Sequence variants of a minibinder against the antitermination protein NusG

The target was NusG, a bacterial transcription factor that associates with RNA polymerase; the sequence used may represent a single domain. The site spanned several strands, their adjoining loops and neighbouring helical residues, and presented a mixture of basic and hydrophobic side chains.

Target sequence: MKKKWFVVYTKSQQELKVSERLSAMGIKNYCPTITVLKQYSDRKKKVEKPLLSSYVMVNIEENKRNKVFSCVGVVRYLFFLGKPAIVASKEISMMQNHLNGLYSDIKVTKLLVGEIHTIKEGPFSGISGRVVETDNTKVKLELASLGMSIFLKKQVA

Starting sequence of the 84-residue binder: ESLFEFINRKNPSFLTEKEKKEVADQFVDGLAGIEGLKKISEERLLDNAEVFVKEYSFFFKKLSEEEKEIIKKIIKKYWKKLKQ

A model of the two together, with the target as the first chain:
């Protein structure tokens, strides 16, 4: 049976720990992160932050999905549009390739049903995982498989 | 008795029959099937139900806090029945 990228919801602030635990169990997974520069009273420090709060993508056969529940911190699988949320491999690659660099802000918005329909039928139909750079300081990532738009503000050096 | 049949029998007035089936199917599949629901501890059930009603309310049908509580109570009652 072919592996797919399902999405598990984790307990708050456990995303990276769940990712590590899943890896230790031999379950391929991806927790997308960004690097944020956080100001302290005496210095700035780079901090790794999950891109999508409480989400970890797991690459697993559908008939083996139960295995993740042995991992402390996993709550449930996500649904989207009436069926299990499945992230396209191109969306995974897009995140792996385009989350480099330093960011100051992140905003996640949900796509409306009409917006999802337009993306699938527009000039980018058949293309999952789109990066739209609106100017040299901002990036928009479209995750059609999850009905989400992610807005990132680059930290200018 | 399936979760759908149980929800339908409890008949929460704010859900249509189609919505009752959606709630049942999505909740059970989020645990990778009925066997996951049978095995779950009470603590994990409550965490799961809370996440479920929040996501369902966001993506499918906006629910008041009272309506979310009603759904969670029905799910917990069903889970208790499965534990008998």
């Amino acid at each position: 049976m072919k592996k797919k990228w399902f999405v598990v919801y984790t307990k708050s602030q456990q995303e990276l720990k769940v990712s590590e635990r899943l890896s230790a169990m031999g379950i391929k997974n991806y927790c997308p992160t960004i690097t944020v520069l956080k100001q302290y009273s005496d210095r700035k420090k780079k901090v790794e932050k999950p891109l999508l709060s409480s989400y970890v993508m797991v690459n697993i056969e559908e008939n083996k999905r139960n295995k993740v529940f042995s991992c402390v911190g996993v709550v449930r699988y996500l649904f989207f549009l009436g069926k299990p949320a499945i992230v396209a491999s191109k969306e995974i690659s897009m995140m792996q390739n385009h989350l480099n660099g330093l960011y100051s802000d992140i905003k996640v918005t949900k796509l409306l049903v009409g917006e999802i329909h337009t993306i699938k039928e527009g000039p980018f139909s058949g293309i999952s995982g789109r990066v739209v750079e609106t100017d040299n300081t901002k990036v928009k990532l479209e995750l059609a498989s999850l009905g989400m738009s992610i807005f990132l503000k680059k930290q200018v050096a | 008795e399936s979760l759908f049949e149980f929800i339908n029998r409890k008949n929460p007035s704010f859900l249509t029959e189609k919505e009752k089936k959606e709630v049942a199917d999505q909740f059970v599949d989020g645990l990778a099937g009925i066997e996951g629901l049978k095995k779950i501890s009470e603590e994990r059930l409550l965490d799961n139900a809370e996440v479920f009603v929040k996501e369902y309310s966001f993506f499918f049908k906006k629910l008041s806090e009272e309506e979310k509580e009603i759904i969670k109570k029905i799910i917990k009652k069903y889970w208790k029945k499965l534990k008998q």

Most of the site lay between target Arg65 and Pro84, with Tyr9, Lys11, Lys110 and Val113 alongside. All structures and changes in binding described here were predicted computationally, and none was observed in an experiment. Each trial was compared with the parent sequence, meaning the best design at that point.

Trial 1. L31K/D47E/F52Y was predicted to weaken binding. In the parent sequence, Leu31 rested against target Phe69, Asp47 formed a salt bridge with target Lys11, and Phe52 lay against target Arg76. The variant could not be placed reliably on the target, so its contacts were unknown. A charged lysine may have suited the hydrophobic surface of Phe69 poorly, but the three mutations were not separated here. None was retained.

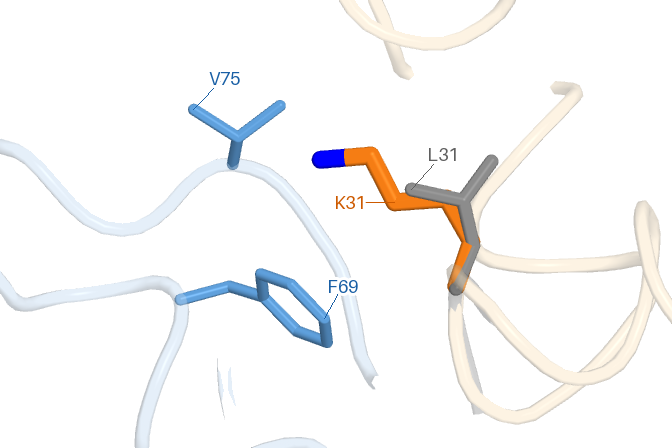
Close-up of L31K with target Phe69 and Val75, showing the old side chain in gray, the new one in orange and target residues in blue. Throughout, dashed lines are the polar contacts of just the one model drawn; only those that persist from model to model count as bonds in the text.

Trial 2. N48S was predicted to be beneficial. Asn48, in binder helix 4, had hydrogen-bonded to target Arg76 and the backbone of target Val75. Serine gave up the Val75 bond but kept both the bond and the packing with Arg76. Elsewhere, binder Asp29 gained a backbone hydrogen bond to target Arg65, binder Leu31 reached Arg76, and binder Glu43 formed a salt bridge with target Lys11. The smaller side chain may have let the surrounding surfaces settle closer together. This variant became the parent sequence.

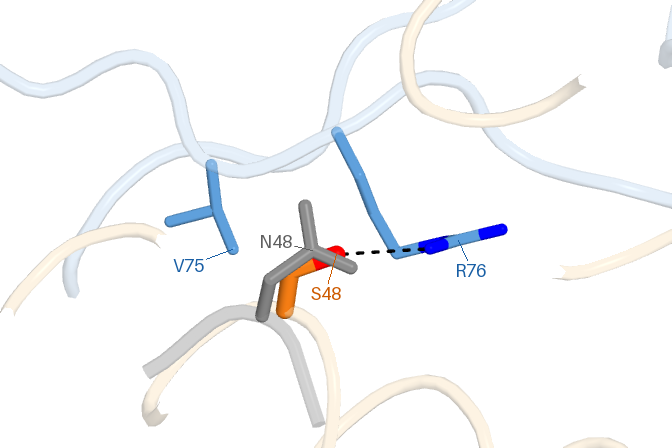
N48S is shown with target Val75 and Arg76.

Trial 3. With D29V, predicted affinity was much lower. Asp29, in binder helix 2, had made a salt bridge and a backbone hydrogen bond with target Arg65 while touching target Phe79. Valine exchanged these for contact with target Pro84. Other contacts shifted too, and binder Glu55 lost its salt bridge to target Lys110. New nonpolar contacts apparently could not replace a carboxylate paired with Arg65, and Asp29 was kept.

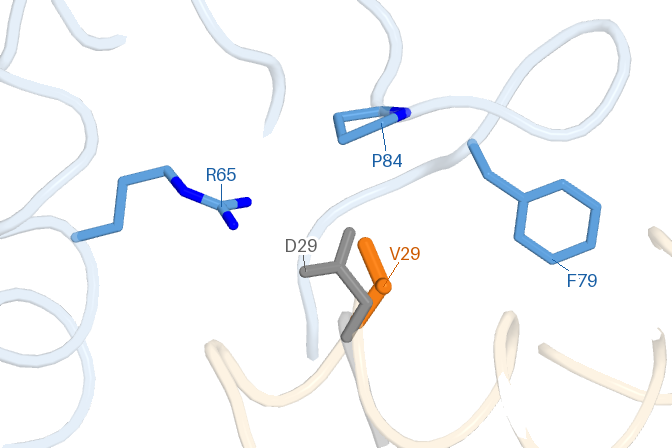
D29V is shown with target Arg65, Phe79 and Pro84.

Trial 4. D47E was inferior by the score. Asp47, in binder helix 4, had paired with target Lys11 and packed against target Val75. Glutamate still touched Lys11, but without the salt bridge or the Val75 contact, and binder Phe58 parted from target Lys110. Because the charge was unchanged, the likelier cause was a poorer fit of the longer side chain. The mutation was discarded.

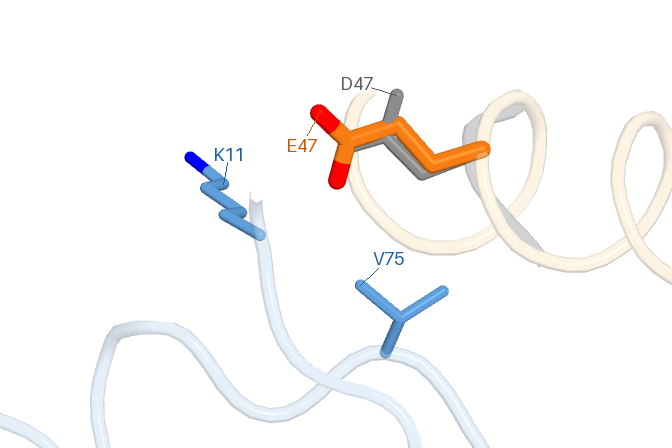
Close-up of D47E beside target Lys11 and Val75.

Trial 5. F59Q was predicted to strengthen binding. Phe59, in binder helix 4, had simply leaned on target Phe80. Glutamine preserved that contact, added packing against target Phe79, and hydrogen-bonded to the backbone of target Phe79 and Leu81. An amide can satisfy exposed main-chain groups as a phenyl ring cannot, which plausibly explained the gain. F59Q joined N48S in the parent sequence.

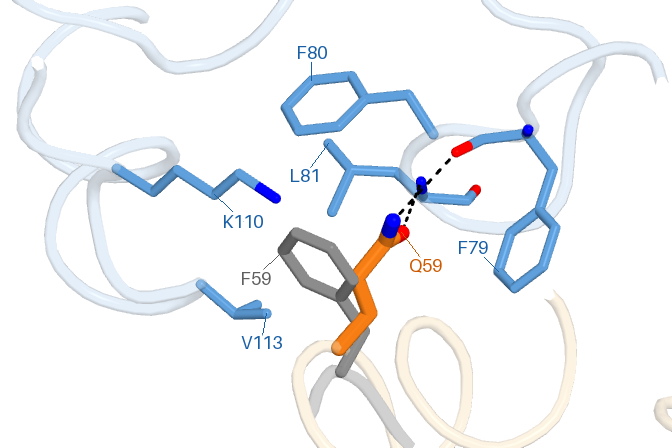
F59Q is shown with target Phe79, Phe80, Leu81, Lys110 and Val113.

Trial 6. G36V was predicted to be neutral. Gly36, in binder helix 3, had only grazed target Asn66, whereas valine packed against both Asn66 and target Phe69. Binder Phe58 meanwhile lost contact with target Leu112, so the local gain may have been offset. The parent sequence was unchanged.

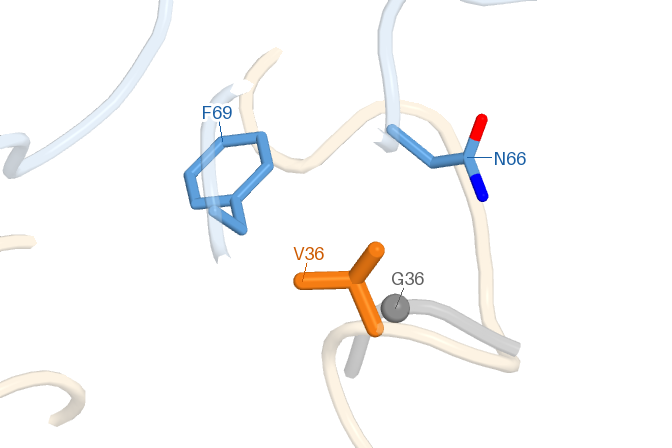
Close-up of G36V beside target Asn66 and Phe69.

Trial 7. G30A/R44M/V51D was predicted to be severely damaging. Binder Gly30 had shared a main-chain hydrogen bond with target Tyr77. In binder helix 4, Arg44 had bonded to the backbone of target Phe69, Cys71 and Val74, and Val51 had packed against target Tyr9 and Arg76. No dependable model of the new complex emerged. Crowding at position 30, lost hydrogen bonds at 44 and a buried charge at 51 were all possible contributors, and the set was rejected.

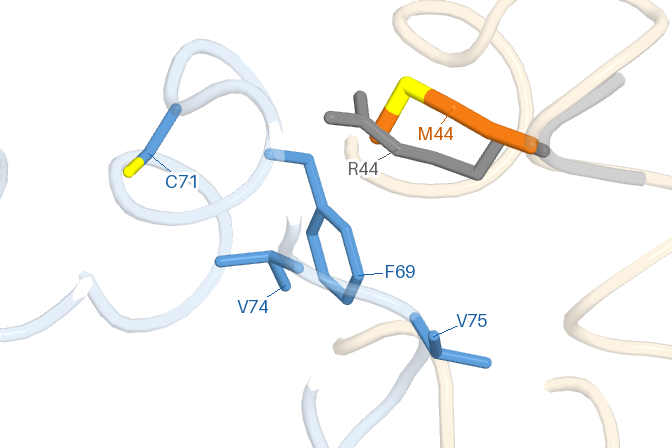
R44M is shown with target Phe69, Cys71, Val74 and Val75.

Trial 8. Q26S left predicted affinity about the same. At this position in binder helix 2, serine retained the backbone hydrogen bond to target Arg76 and the contact with target Phe79. Contact with target Gly82 disappeared, while binder Tyr56 reached Phe79. A bond made through the backbone need not depend on side-chain length, which may explain the tolerance. Gln26 remained in the parent sequence.

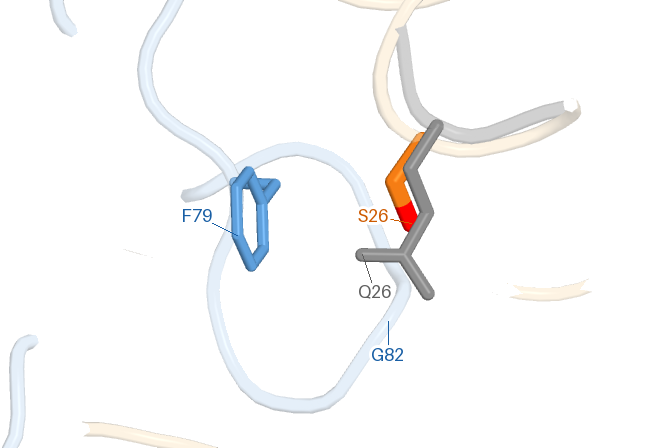
Close-up of Q26S beside target Phe79 and Gly82.

Trial 9. R44L was predicted to be tolerated. Leucine packed against target Val75, giving up the arginine's packing on target Phe69 and its hydrogen bonds to the backbone of target Phe69, Cys71 and Val74. The salt bridge between binder Asp47 and target Lys11 also vanished. The contacts did not readily explain why so much could be lost at no evident cost, although polar bonds partly just repay the cost of displacing water. The mutation was not carried forward.

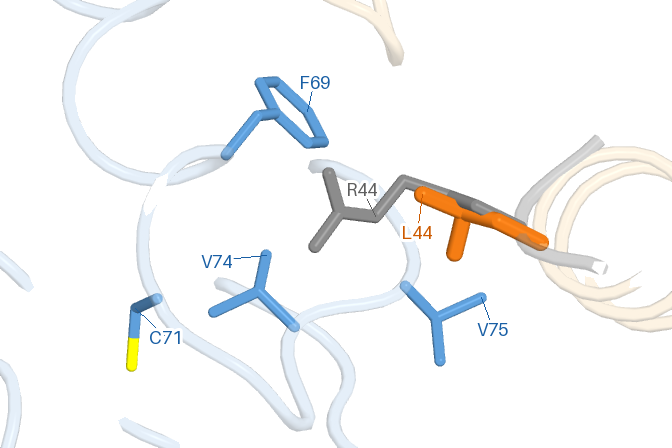
R44L is shown with target Phe69, Cys71, Val74 and Val75.

Trial 10. F27E was neither superior nor inferior by the score. Phe27, in binder helix 2, had engaged target Arg76 through a backbone hydrogen bond. Glutamate formed a salt bridge with it instead, and binder Asp29 gained contact with target Pro84. One polar interaction seemed to have replaced another of similar value, and Phe27 was kept.

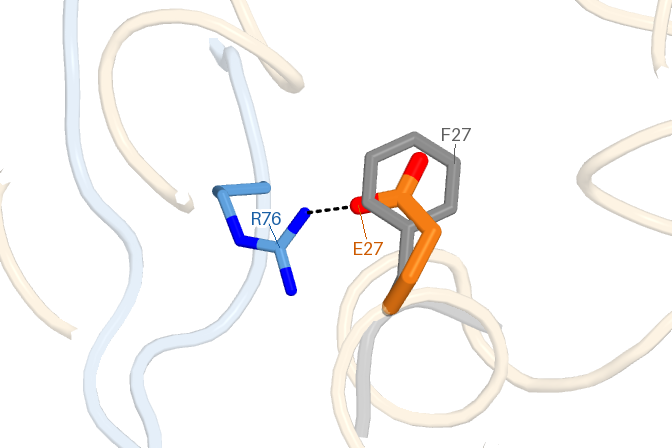
Close-up of F27E beside target Arg76.

Trial 11. F52V was predicted to be deleterious. Phe52, in binder helix 4, had spanned target Arg76 and Phe79, but valine reached only Arg76. Binder Arg44 gained contact with target Val75, yet the hydrogen bonds from binder Phe27 to Arg76 and from binder Gln59 to the Phe79 backbone were lost. The large ring may therefore have helped hold neighbouring contacts in place. The parent sequence retained Phe52.

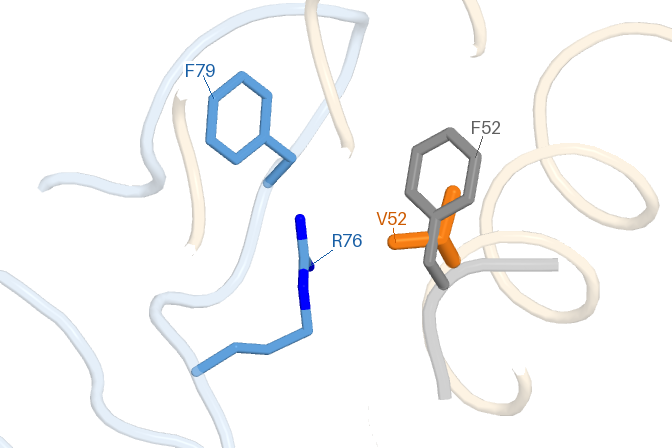
F52V is shown with target Arg76 and Phe79.

Trial 12. E55F was predicted to weaken binding greatly. Glu55, in binder helix 4, had lain against target Leu78 and Phe79 and formed a salt bridge with target Lys110. Phenylalanine kept the packing and extended it to target Tyr9, Leu146 and Gly147. However, the salt bridge was gone, and binder Phe58 lost contact with target Lys110 and Leu112. Loss of the charge pair, the bulk of the ring, or both presumably outweighed the added contacts. The mutation was dropped.

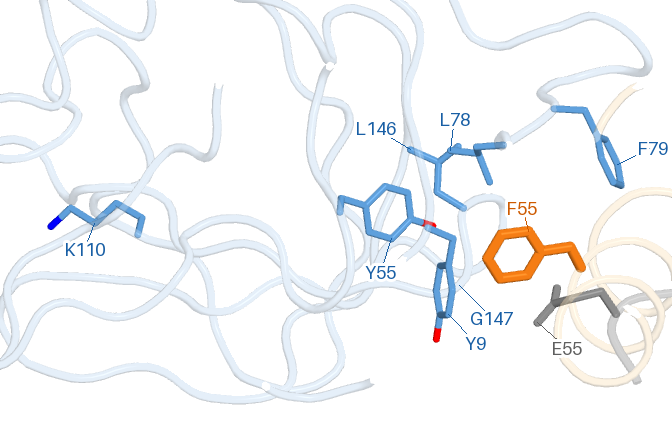
E55F is shown with target Tyr9, Tyr55, Leu78, Phe79, Lys110, Leu146 and Gly147.

Trial 13. G30E was far inferior by the score. Gly30 had brought binder helix 2 close enough to target Tyr77 for their backbones to hydrogen-bond, and with glutamate there the binder's placement became uncertain. So close an approach probably left little room for a side chain. This reading was also compatible with trial 7, which included alanine at this position. Gly30 was kept.

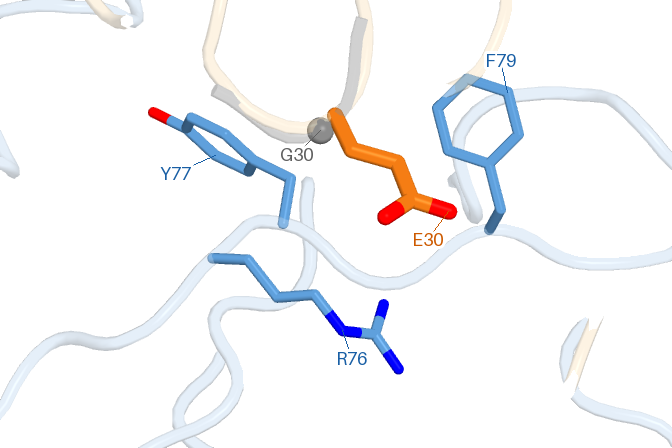
Close-up of G30E with target Arg76, Tyr77 and Phe79.

Trial 14. Q59V lowered predicted affinity. Valine touched only target Val113, abandoning the glutamine's packing on target Phe79 and Phe80 and its hydrogen bonds to the backbone of target Phe79 and Leu81. Both an aromatic and a small aliphatic residue had now fared worse than glutamine, suggesting that hydrogen bonding mattered here. Gln59 stayed.

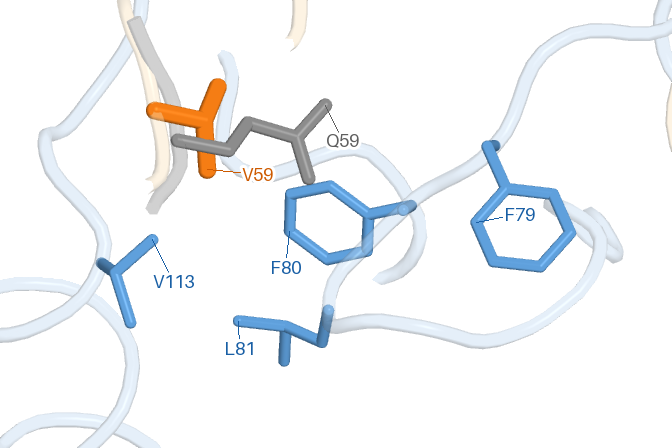
Q59V is shown with target Phe79, Phe80, Leu81 and Val113.

Trial 15. D47L was predicted to be neutral. Leucine could not form the aspartate's salt bridge, but it packed against both target Lys11 and Val75. The charge thus appeared dispensable. Aspartate and leucine shared the Val75 contact that the less favorable glutamate of trial 4 lacked, which pointed to fit as the more important property. The parent sequence kept Asp47.

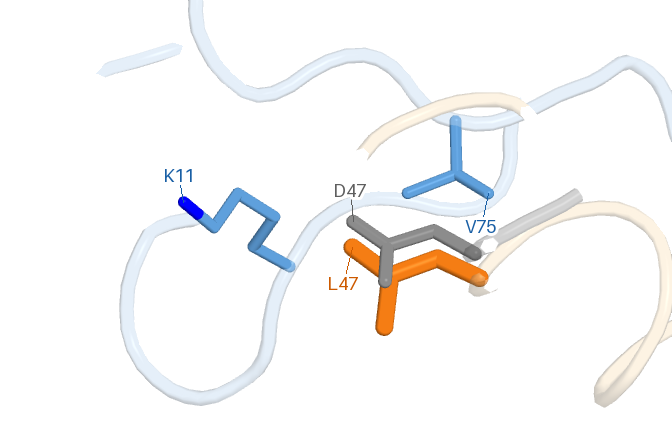
Close-up of D47L beside target Lys11 and Val75.

Trial 16. G36V/F58L/F60L was predicted to be advantageous. Binder Val36 again packed against target Asn66 and Phe69. In binder helix 4, Leu58 only brushed target Val113, where Phe58 had contacted target Lys110 and Leu112. Binder Leu60 kept contact with target Leu81 but not with Phe79 or Gly82. G36V alone had been neutral in the same parent sequence, so the gain seemed to require at least one of the leucines, possibly together with Val36. Their reduced contacts did not explain it. All three mutations were carried forward.

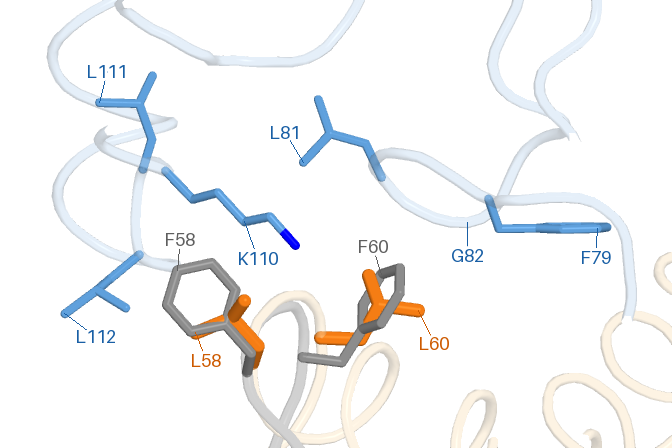
F60L and F58L are shown with target Phe79, Leu81, Gly82, Lys110, Leu111 and Leu112.

Trial 17. F27S/A32V/E43Q was predicted to be strongly deleterious. In the parent sequence, Phe27 made a backbone hydrogen bond to target Arg76, the loop residue Ala32 nestled among target Arg65, Asn66 and Phe69, and Glu43 paired with target Lys11. The variant yielded no trustworthy binding arrangement. Valine may have been too bulky at position 32, and glutamine could not keep the salt bridge, but no single mutation could be blamed. None was retained.

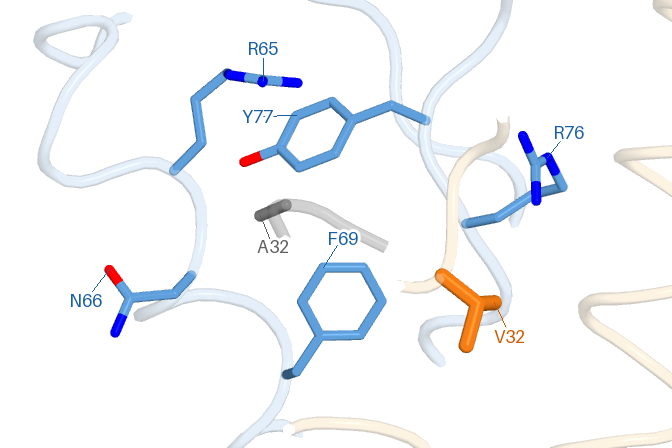
A32V is shown with target Arg65, Asn66, Phe69, Arg76 and Tyr77, with the variant superimposed on the earlier design's pose.

Trial 18. F52Y was predicted to be tolerated, with no clear change in binding. Tyrosine lay against target Arg76 as phenylalanine had, and binder Glu55 gained contact with target Phe79. Together with the result for valine, this suggested that either aromatic ring could serve. The parent sequence was unchanged.

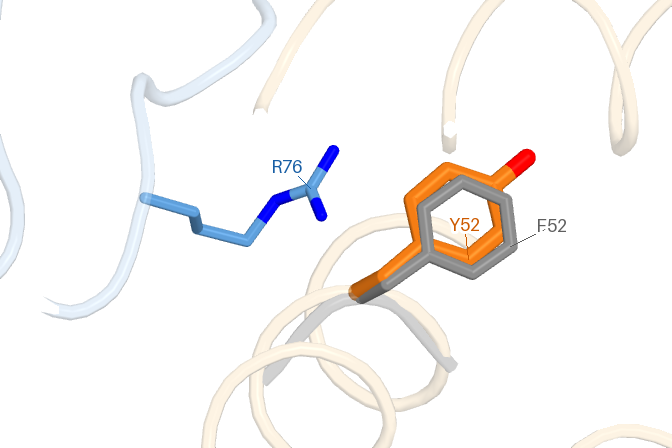
Close-up of F52Y beside target Arg76.

The best design came from trial 16 and carried G36V/N48S/F58L/F59Q/F60L. It was far superior to the starting design by the score, and its interface was predicted with confidence.

Final sequence: ESLFEFINRKNPSFLTEKEKKEVADQFVDGLAGIEVLKKISEERLLDSAEVFVKEYSLQLKKLSEEEKEIIKKIIKKYWKKLKQ

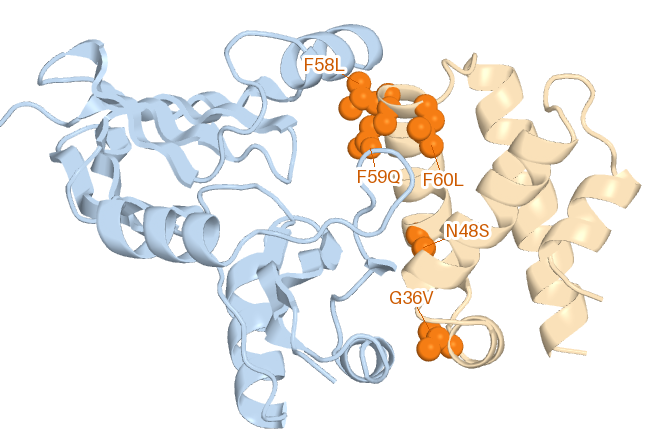
The whole final complex is shown with the target in pale blue, the binder in pale orange and the side chains that differ from the start as orange spheres.

Overall, the predictions favored a binder that approached the target segment from Arg76 to Leu81 closely and hydrogen-bonded to its backbone. In binder helix 2, this meant glycine at 30 opposite target Tyr77 and aspartate at 29 opposite target Arg65. In binder helix 4, it meant a small polar serine at 48 and an aromatic ring at 52 against target Arg76, glutamate at 55 near target Lys110, and glutamine at 59 for the backbone of target Phe79 and Leu81. Binder Val36, Leu58 and Leu60 were favored as a set, while positions 26, 27, 44 and 47 each accepted a quite different side chain. The predictions argued against a large side chain at binder position 30, hydrophobic replacements at 29, 55 or 59, shrinking the ring at 52 to valine, and lengthening Asp47 to glutamate.